# A nanobody against an IFT140 propeller domain

A threonine on one strand of the target sits within a cluster of hydrogen bonds from the starting nanobody. The target is an IFT140 second beta-propeller domain-containing protein from Gongylonema pulchrum, possibly just one domain of it. Every structure and change in binding described here is predicted, not measured.

Target: MQVAVVQCGLKKVSLINLRSAEQQQVIQLPITLKGLNVGEKYIAFWDEHQVALYEIVSATTASLQMQPATSFACSVSCAAVYQQGVCCIEADKLNFRTFQGTVKQTISMPEMEGDPMMLDINGSWMCVTNSNGFIRIYDLSAR

Starting nanobody: DVQLQASGGGSVQAGGSLRLSCVASQNVSSLNDVGWYRQVPGSQRERVALIFGDGTYYAGSVEGRFTISRDNAKNSIYLQMNNLKPEDSAVYYCRANLEGEYWGQGTQVTVSS

The two are predicted to dock like this:
């Protein structure tokens, strides 16, 4: 099922079913939204000090809903949801976390590459863009 | 490390009330989410109630009957359960999340008809 999440206020998002384009759910978030990332099963939302995960709930009809799943303390600049958890940029490090926020692996960038800035996921592969113009690619299946 | 101690379970007739308590070893106001789950033998734990940010959320089967709250002065999380039904019988567990999840040991609730 294909979903778009559109910020429509400081604490509001709309959930849009891309197949129908008509069904929307407006959700009041418990945070002042700084960023979001949509995975297959979860949507991550974050502010200055936490990541909040919402589960995408499918009804038997075309109606889409999401509900709170969990949140964890984490100061991220960017996060990306993948099949086994959430990859979080925390200052100059990448932390691969469970959906409950437990850190599974920490990766530091080489100093010459600068700090990690952006994440993009396609399938089991993640691209990380570092501030000095370097790009790293990670296989998420082992993480 | 966060340690959670659950209490307040017991036996009650249908229509009755119970208040569950969960005492945390750390200040509960610093916890990112806190909730109550329940489990019947042979089934998965199901979420009953959740405090998530400044909001509260309930399973449909308990909405209007159960109220979750926290008391920062007593380092405690509560579940007020009113109008109890036999299907509410279960072991109830408190849960808190910070950098990871923590669980209480559980307290048995038994509702007889």
């Amino acid at each position: 099922m294909q979903v778009a999440v559109v910020q429509c206020g400081l604490k509001k998002v709309s959930l849009i079913n891309l197949r129908s384009a008509e069904q929307q759910q407006v959700i009041q978030l418990p945070i002042t939204l700084k960023g979001l990332n949509v995975g297959e099963k979860y949507i991550a939302f974050w502010d200055e000090h936490q990541v909040a995960l919402y589960e995408i709930v499918s009804a038997t009809t075309a109606s889409l809903q999401m509900q709170p799943a969990t949140s964890f303390a984490c100061s991220v600049s960017c996060a990306a949801v993948y099949q086994q958890g959430v990859c979080c940029i925390e200052a100059d490090k990448l932390n691969f976390r469970t959906f409950q926020g437990t850190v599974k692996q920490t990766i530091s960038m080489p100093e010459m590459e600068g700090d990690p800035m952006m994440l993009d996921i396609n399938g089991s592969w993640m691209c990380v863009t570092n501030s000095n113009g370097f790009i790293r690619i990670y296989d998420l299946s082992a993480r | 490390d966060v340690q959670l101690q659950a209490s307040g379970g017991g036996s009650v007739q249908a229509g009755g009330s119970l208040r569950l308590s969960c005492v945390a070893s750390q200040n509960v106001s610093s916890l990112n989410d806190v909730g109550w789950y329940r489990q019947v033998p042979g089934s998965q734990r199901e979420r009953v109630a959740l405090i998530f940010g400044d909001g509260t959320y309930y399973a449909g089967s308990v909405e209007g009957r159960f109220t979750i709250s926290r008391d920062n002065a007593k380092n405690s999380i509560y579940l007020q359960m009113n109008n109890l039904k036999p299907e509410d019988s279960a072991v109830y567990y408190c849960r808190a999340n910070l950098e990871g999840e923590y669980w209480g040991q559980g307290t048995q609730v038994t509702v007889s008809s």

Numbering is sequential along each chain, with no antibody scheme. That threonine, target Thr70, is bonded by the binder's Asp33 in CDR1 and Arg95 and Asn97 in CDR3, while CDR2 lies against target Pro30, Tyr54 and Pro68. Each design is built on and compared with the template, the best design so far.

## L50Y

Against the template, L50Y likely loses on binding by a wide margin. Binder Leu50, in CDR2, only grazes target Pro68, and tyrosine yields no reliable pose. There may be too little room for a ring.

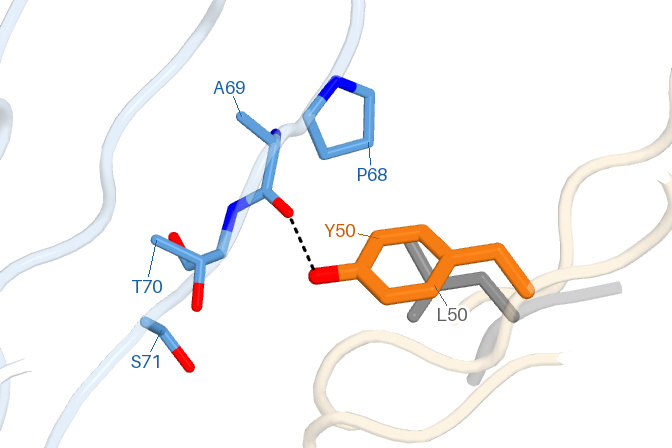
L50Y beside target Pro68 to Ser71, with the old side chain gray, the new one orange and target residues blue. Throughout, dashed lines are the polar contacts of just the one model drawn; the text goes by what most predictions agree on, which may be fewer bonds.

## F52M

Predicted affinity after F52M improves. In CDR2, methionine keeps the phenylalanine's packing on target Tyr54, Pro68, Thr70 and Ser71 but releases Pro30. Binder Asp54 now covers that proline and forms a salt bridge with target Lys11, and binder Tyr57 bonds to target Tyr54, although binder Leu98 loses its backbone bond to target Ala73. A flexible side chain may let the loop settle better. This becomes the template.

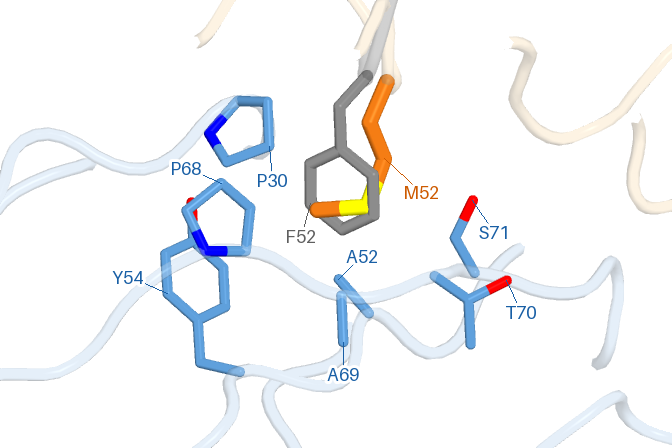
F52M among target Pro30, Tyr54, Pro68, Thr70 and Ser71.

## Y57H

Predicted affinity for the Y57H variant goes down. Histidine at this CDR2 position still packs on target Pro68 but drops the hydrogen bond to target Tyr54, probably for lack of reach. Binder Asn32 gains packing on target Ala73, apparently too little to compensate.

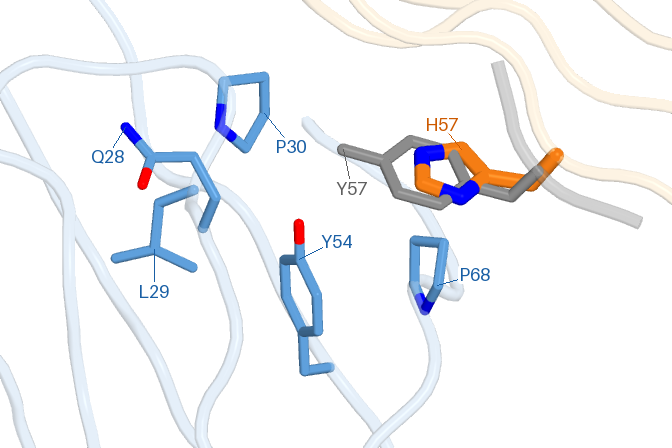
Y57H near target Pro30, Tyr54 and Pro68.

## D33N

D33N is a probable large impairment to binding. Binder Asp33 bonds to target Thr70 and the backbone of Ser71, and the amide leaves no dependable pose. Since the shape is nearly conserved, the charge or the second acceptor oxygen seems to matter.

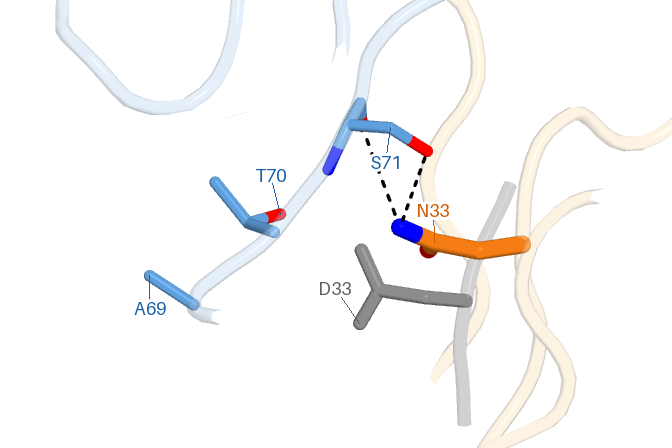
D33N facing target Ala69, Thr70 and Ser71.

## D33L

Modelled binding after D33L deteriorates sharply, again without a credible pose. Leucine branches like aspartate, but its side chain cannot hydrogen-bond to target Thr70 or Ser71.

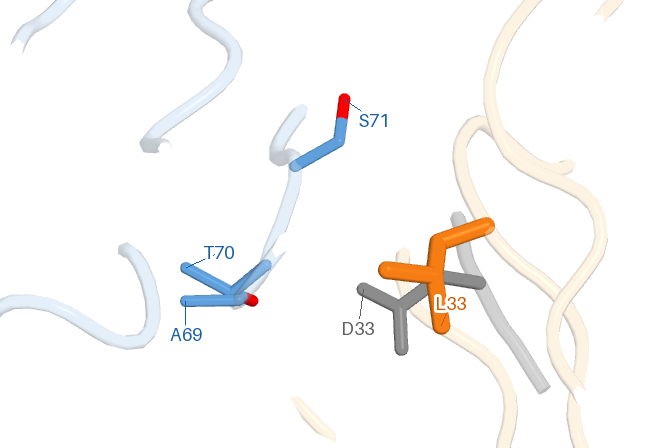
D33L facing target Ala69, Thr70 and Ser71.

## G53L/N97D

Introduced together, G53L/N97D is a major predicted setback for binding. Binder Gly53, in CDR2, brushes target Pro30, while binder Asn97 bonds to target Thr70 and the backbones of Ser71 and Gln100. Aspartate cannot donate to backbone carbonyls, but with no trustworthy pose, neither swap can be singled out.

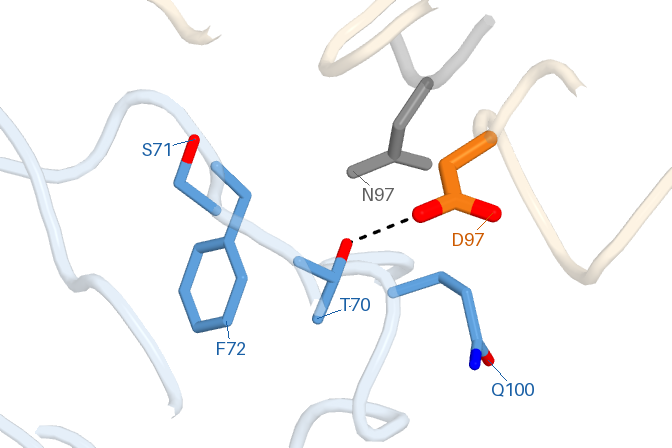
N97D near target Thr70, Ser71, Phe72 and Gln100.

## L50E

Against the template, L50E likely loses on binding. The leucine packs on target Pro68, whereas the glutamate pairs with target Arg136 in a different pose. Taken with L50Y, this suggests that the position suits a modest aliphatic side chain.

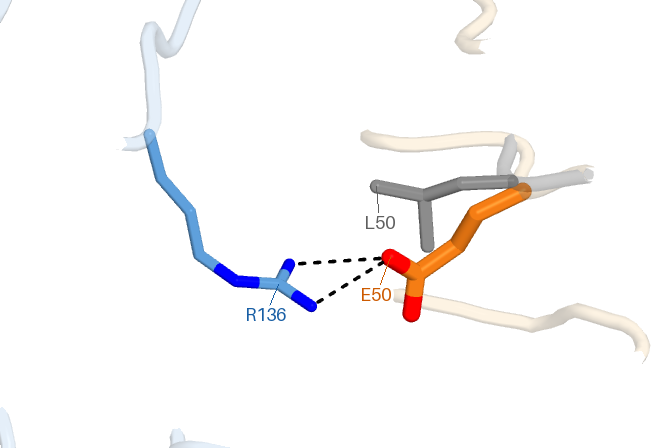
L50E and target Arg136, with the old binder laid onto the new pose.

## D33N/Y57H

Expected affinity after D33N/Y57H is greatly reduced, and no pose is convincing. The pair alters the binder's links to target Thr70, Ser71 and Tyr54 at once, and each swap is already unfavorable alone on this template.

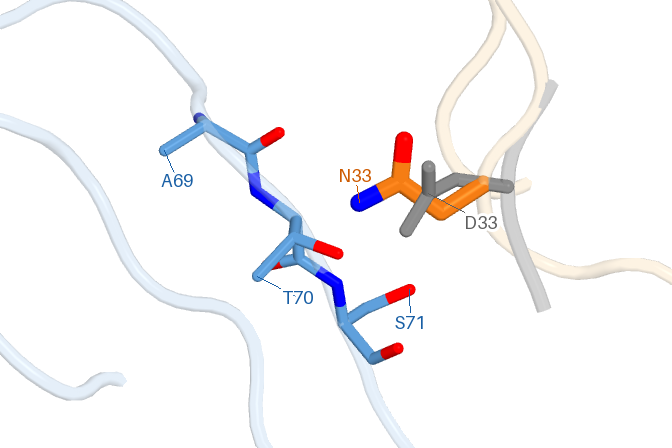
D33N by target Ala69, Thr70 and Ser71, with the variant laid onto the earlier pose.

## G53L/G100E

Predicted affinity for the G53L/G100E variant falls steeply, with no secure pose. Binder Gly100, in CDR3, makes a backbone-to-backbone bond with target Gln100. Glutamate might disturb that geometry, but both loops lose a glycine, so the cause stays open.

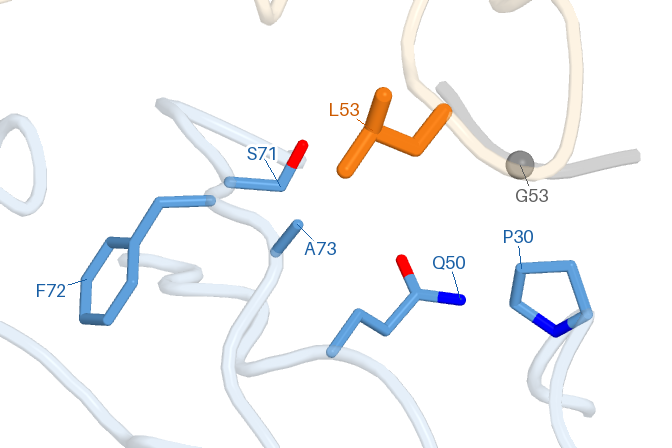
G53L near target Pro30, Gln50, Ser71, Phe72 and Ala73.

## G53L/Y57H

G53L/Y57H is a probable improvement in binding. Leucine packs on target Gln50, Ser71, Phe72 and Ala73, and its backbone bonds to Ser71. Histidine gives up the bond to target Tyr54 but touches both Pro30 and Pro68. Binder Asp54 now bonds to that tyrosine and the backbone of target Gln50, while binder Asn32 and Met52 shed some contacts.

Because Y57H alone is unfavorable, the leucine plausibly drives the gain by covering surface that glycine cannot. It is never tested alone, however, and may need the histidine. This is the new template.

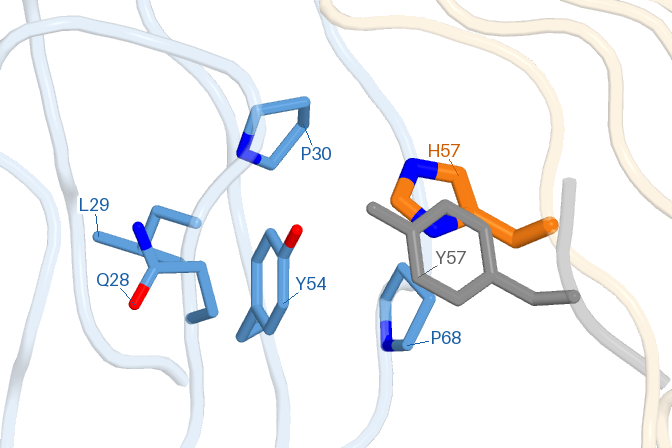
Y57H near target Pro30, Tyr54 and Pro68.

## L31F/D33N

Computed binding after L31F/D33N deteriorates. Binder position 31, in CDR1, makes no lasting contact with either side chain. Binder Asn33 bonds to target Ser71 but abandons Thr70, and CDR3 rearranges: Arg95 moves from that threonine to the backbone of target Ala69, and Asn97 trades its bonds to the target backbone for one to Thr70.

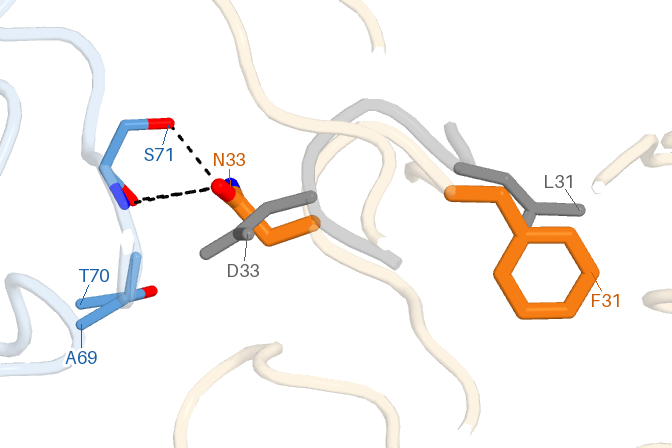
L31F/D33N, with target Ala69, Thr70 and Ser71.

## D33N

Introduced into this template, D33N is a severe predicted setback for binding. The asparagine again holds only target Ser71. Binder Arg95 loses target Thr70, and binder Asn97 loses the backbones of target Ser71 and Gln100, so the aspartate appears to organize its neighbors. The contacts do not clearly explain why the loss is milder alongside L31F.

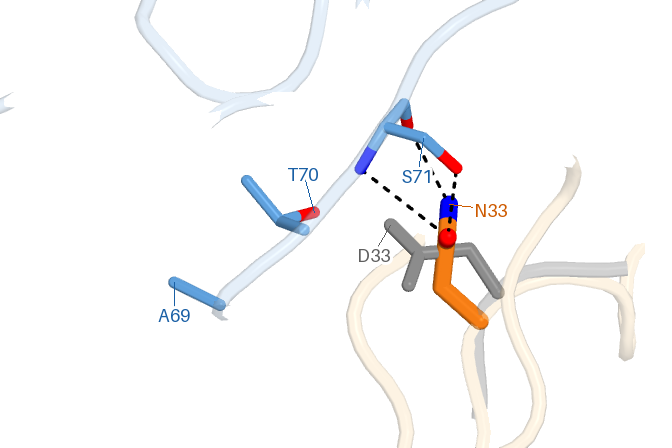
D33N facing target Ala69, Thr70 and Ser71.

## L53F/D54L

Against the template, L53F/D54L likely loses heavily on binding. The pose shifts, with the phenylalanine leaving target Ser71 to Ala73 for a patch including Ile31, Phe45 and Trp46. The new leucine packs on target Phe45 and Tyr54 but loses the aspartate's bond to the Gln50 backbone, and binder Asp33 lets go of target Thr70. The added hydrophobic contact seems a poor trade for the polar network, though either swap could be responsible.

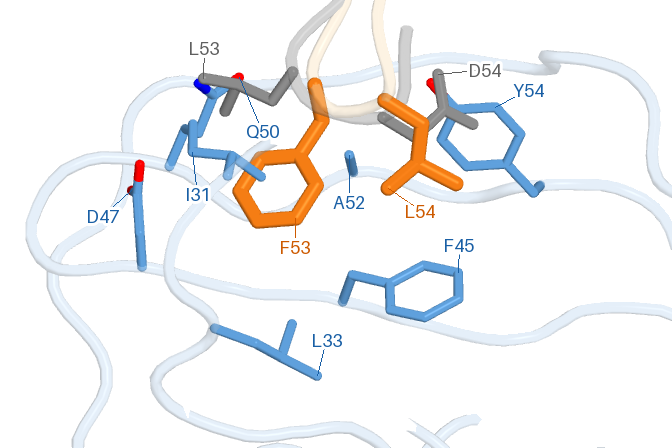
L53F/D54L near target Ile31, Phe45, Gln50 and Tyr54, with the old binder laid onto the new pose.

## N97D

Predicted affinity after N97D is reduced. The aspartate bonds to target Thr70 and still packs on Gln100, but loses the backbone bonds to Ser71 and Gln100, presumably because it lacks the amide donor. Binder Glu101 also leaves target Gln100.

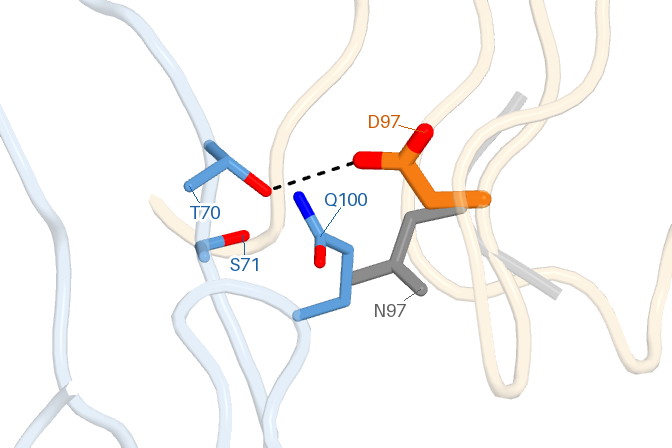
N97D near target Thr70, Ser71 and Gln100.

## D33S/R95P

Predicted affinity for the D33S/R95P variant drops sharply. Serine keeps a bond to target Thr70 but no longer reaches Ser71, and proline forfeits the arginine's bond to Thr70. Binder Asn97 also loses its bonds to the target backbone. Both swaps thin the same network, so their effects cannot be separated.

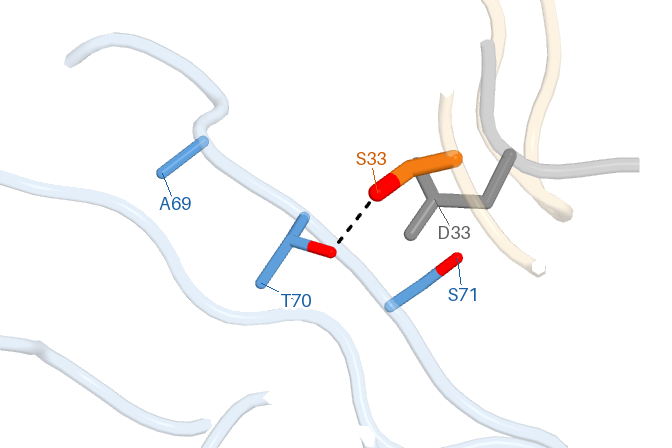
D33S facing target Ala69, Thr70 and Ser71.

## L53T

L53T is a probable large impairment to binding, leaving no reliable pose. Shorter, polar and beta-branched, threonine presumably cannot span target Gln50, Ser71, Phe72 and Ala73 as leucine does.

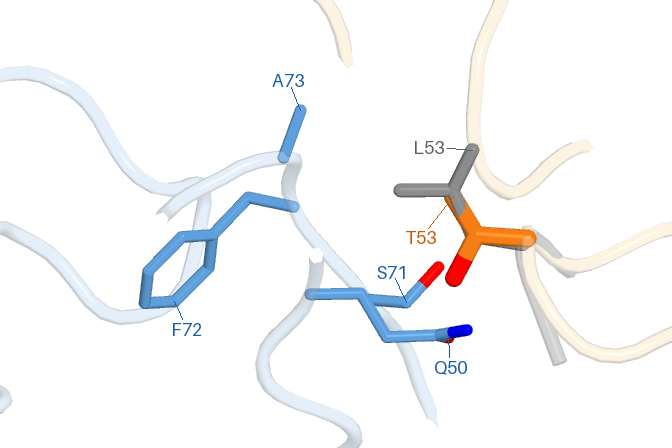
L53T near target Gln50, Ser71, Phe72 and Ala73, with the variant laid onto the earlier pose.

## What the target wants

The best design carries F52M/G53L/Y57H. It has a confidently modelled interface and is predicted to bind far better than the start.

Its sequence: DVQLQASGGGSVQAGGSLRLSCVASQNVSSLNDVGWYRQVPGSQRERVALIMLDGTHYAGSVEGRFTISRDNAKNSIYLQMNNLKPEDSAVYYCRANLEGEYWGQGTQVTVSS

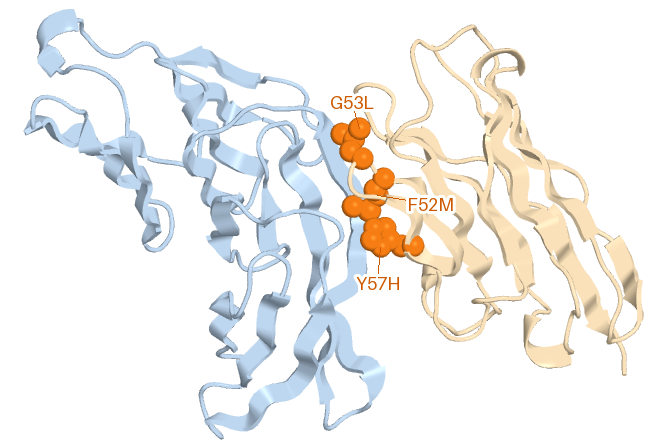
The final complex, with the target pale blue, the binder pale orange and the changed side chains as orange spheres.

The predictions favor a polar core on target Thr70, Ser71 and Gln100. It calls for a carboxylate at binder position 33 and an amide at 97, with Arg95 and Glu101 alongside, though those two are never swapped alone.

Around that core, they favor aliphatic packing from CDR2: Leu50 on target Pro68, flexible Met52 along the same strand, and Leu53 between target Gln50 and Phe72. Binder Asp54 adds hydrogen bonds, and His57 is favored only together with Leu53.

They argue against a neutral residue at binder position 33, tyrosine or glutamate at 50, threonine at 53, an acid at 97, and added hydrophobic bulk that pulls the binder away from target Thr70.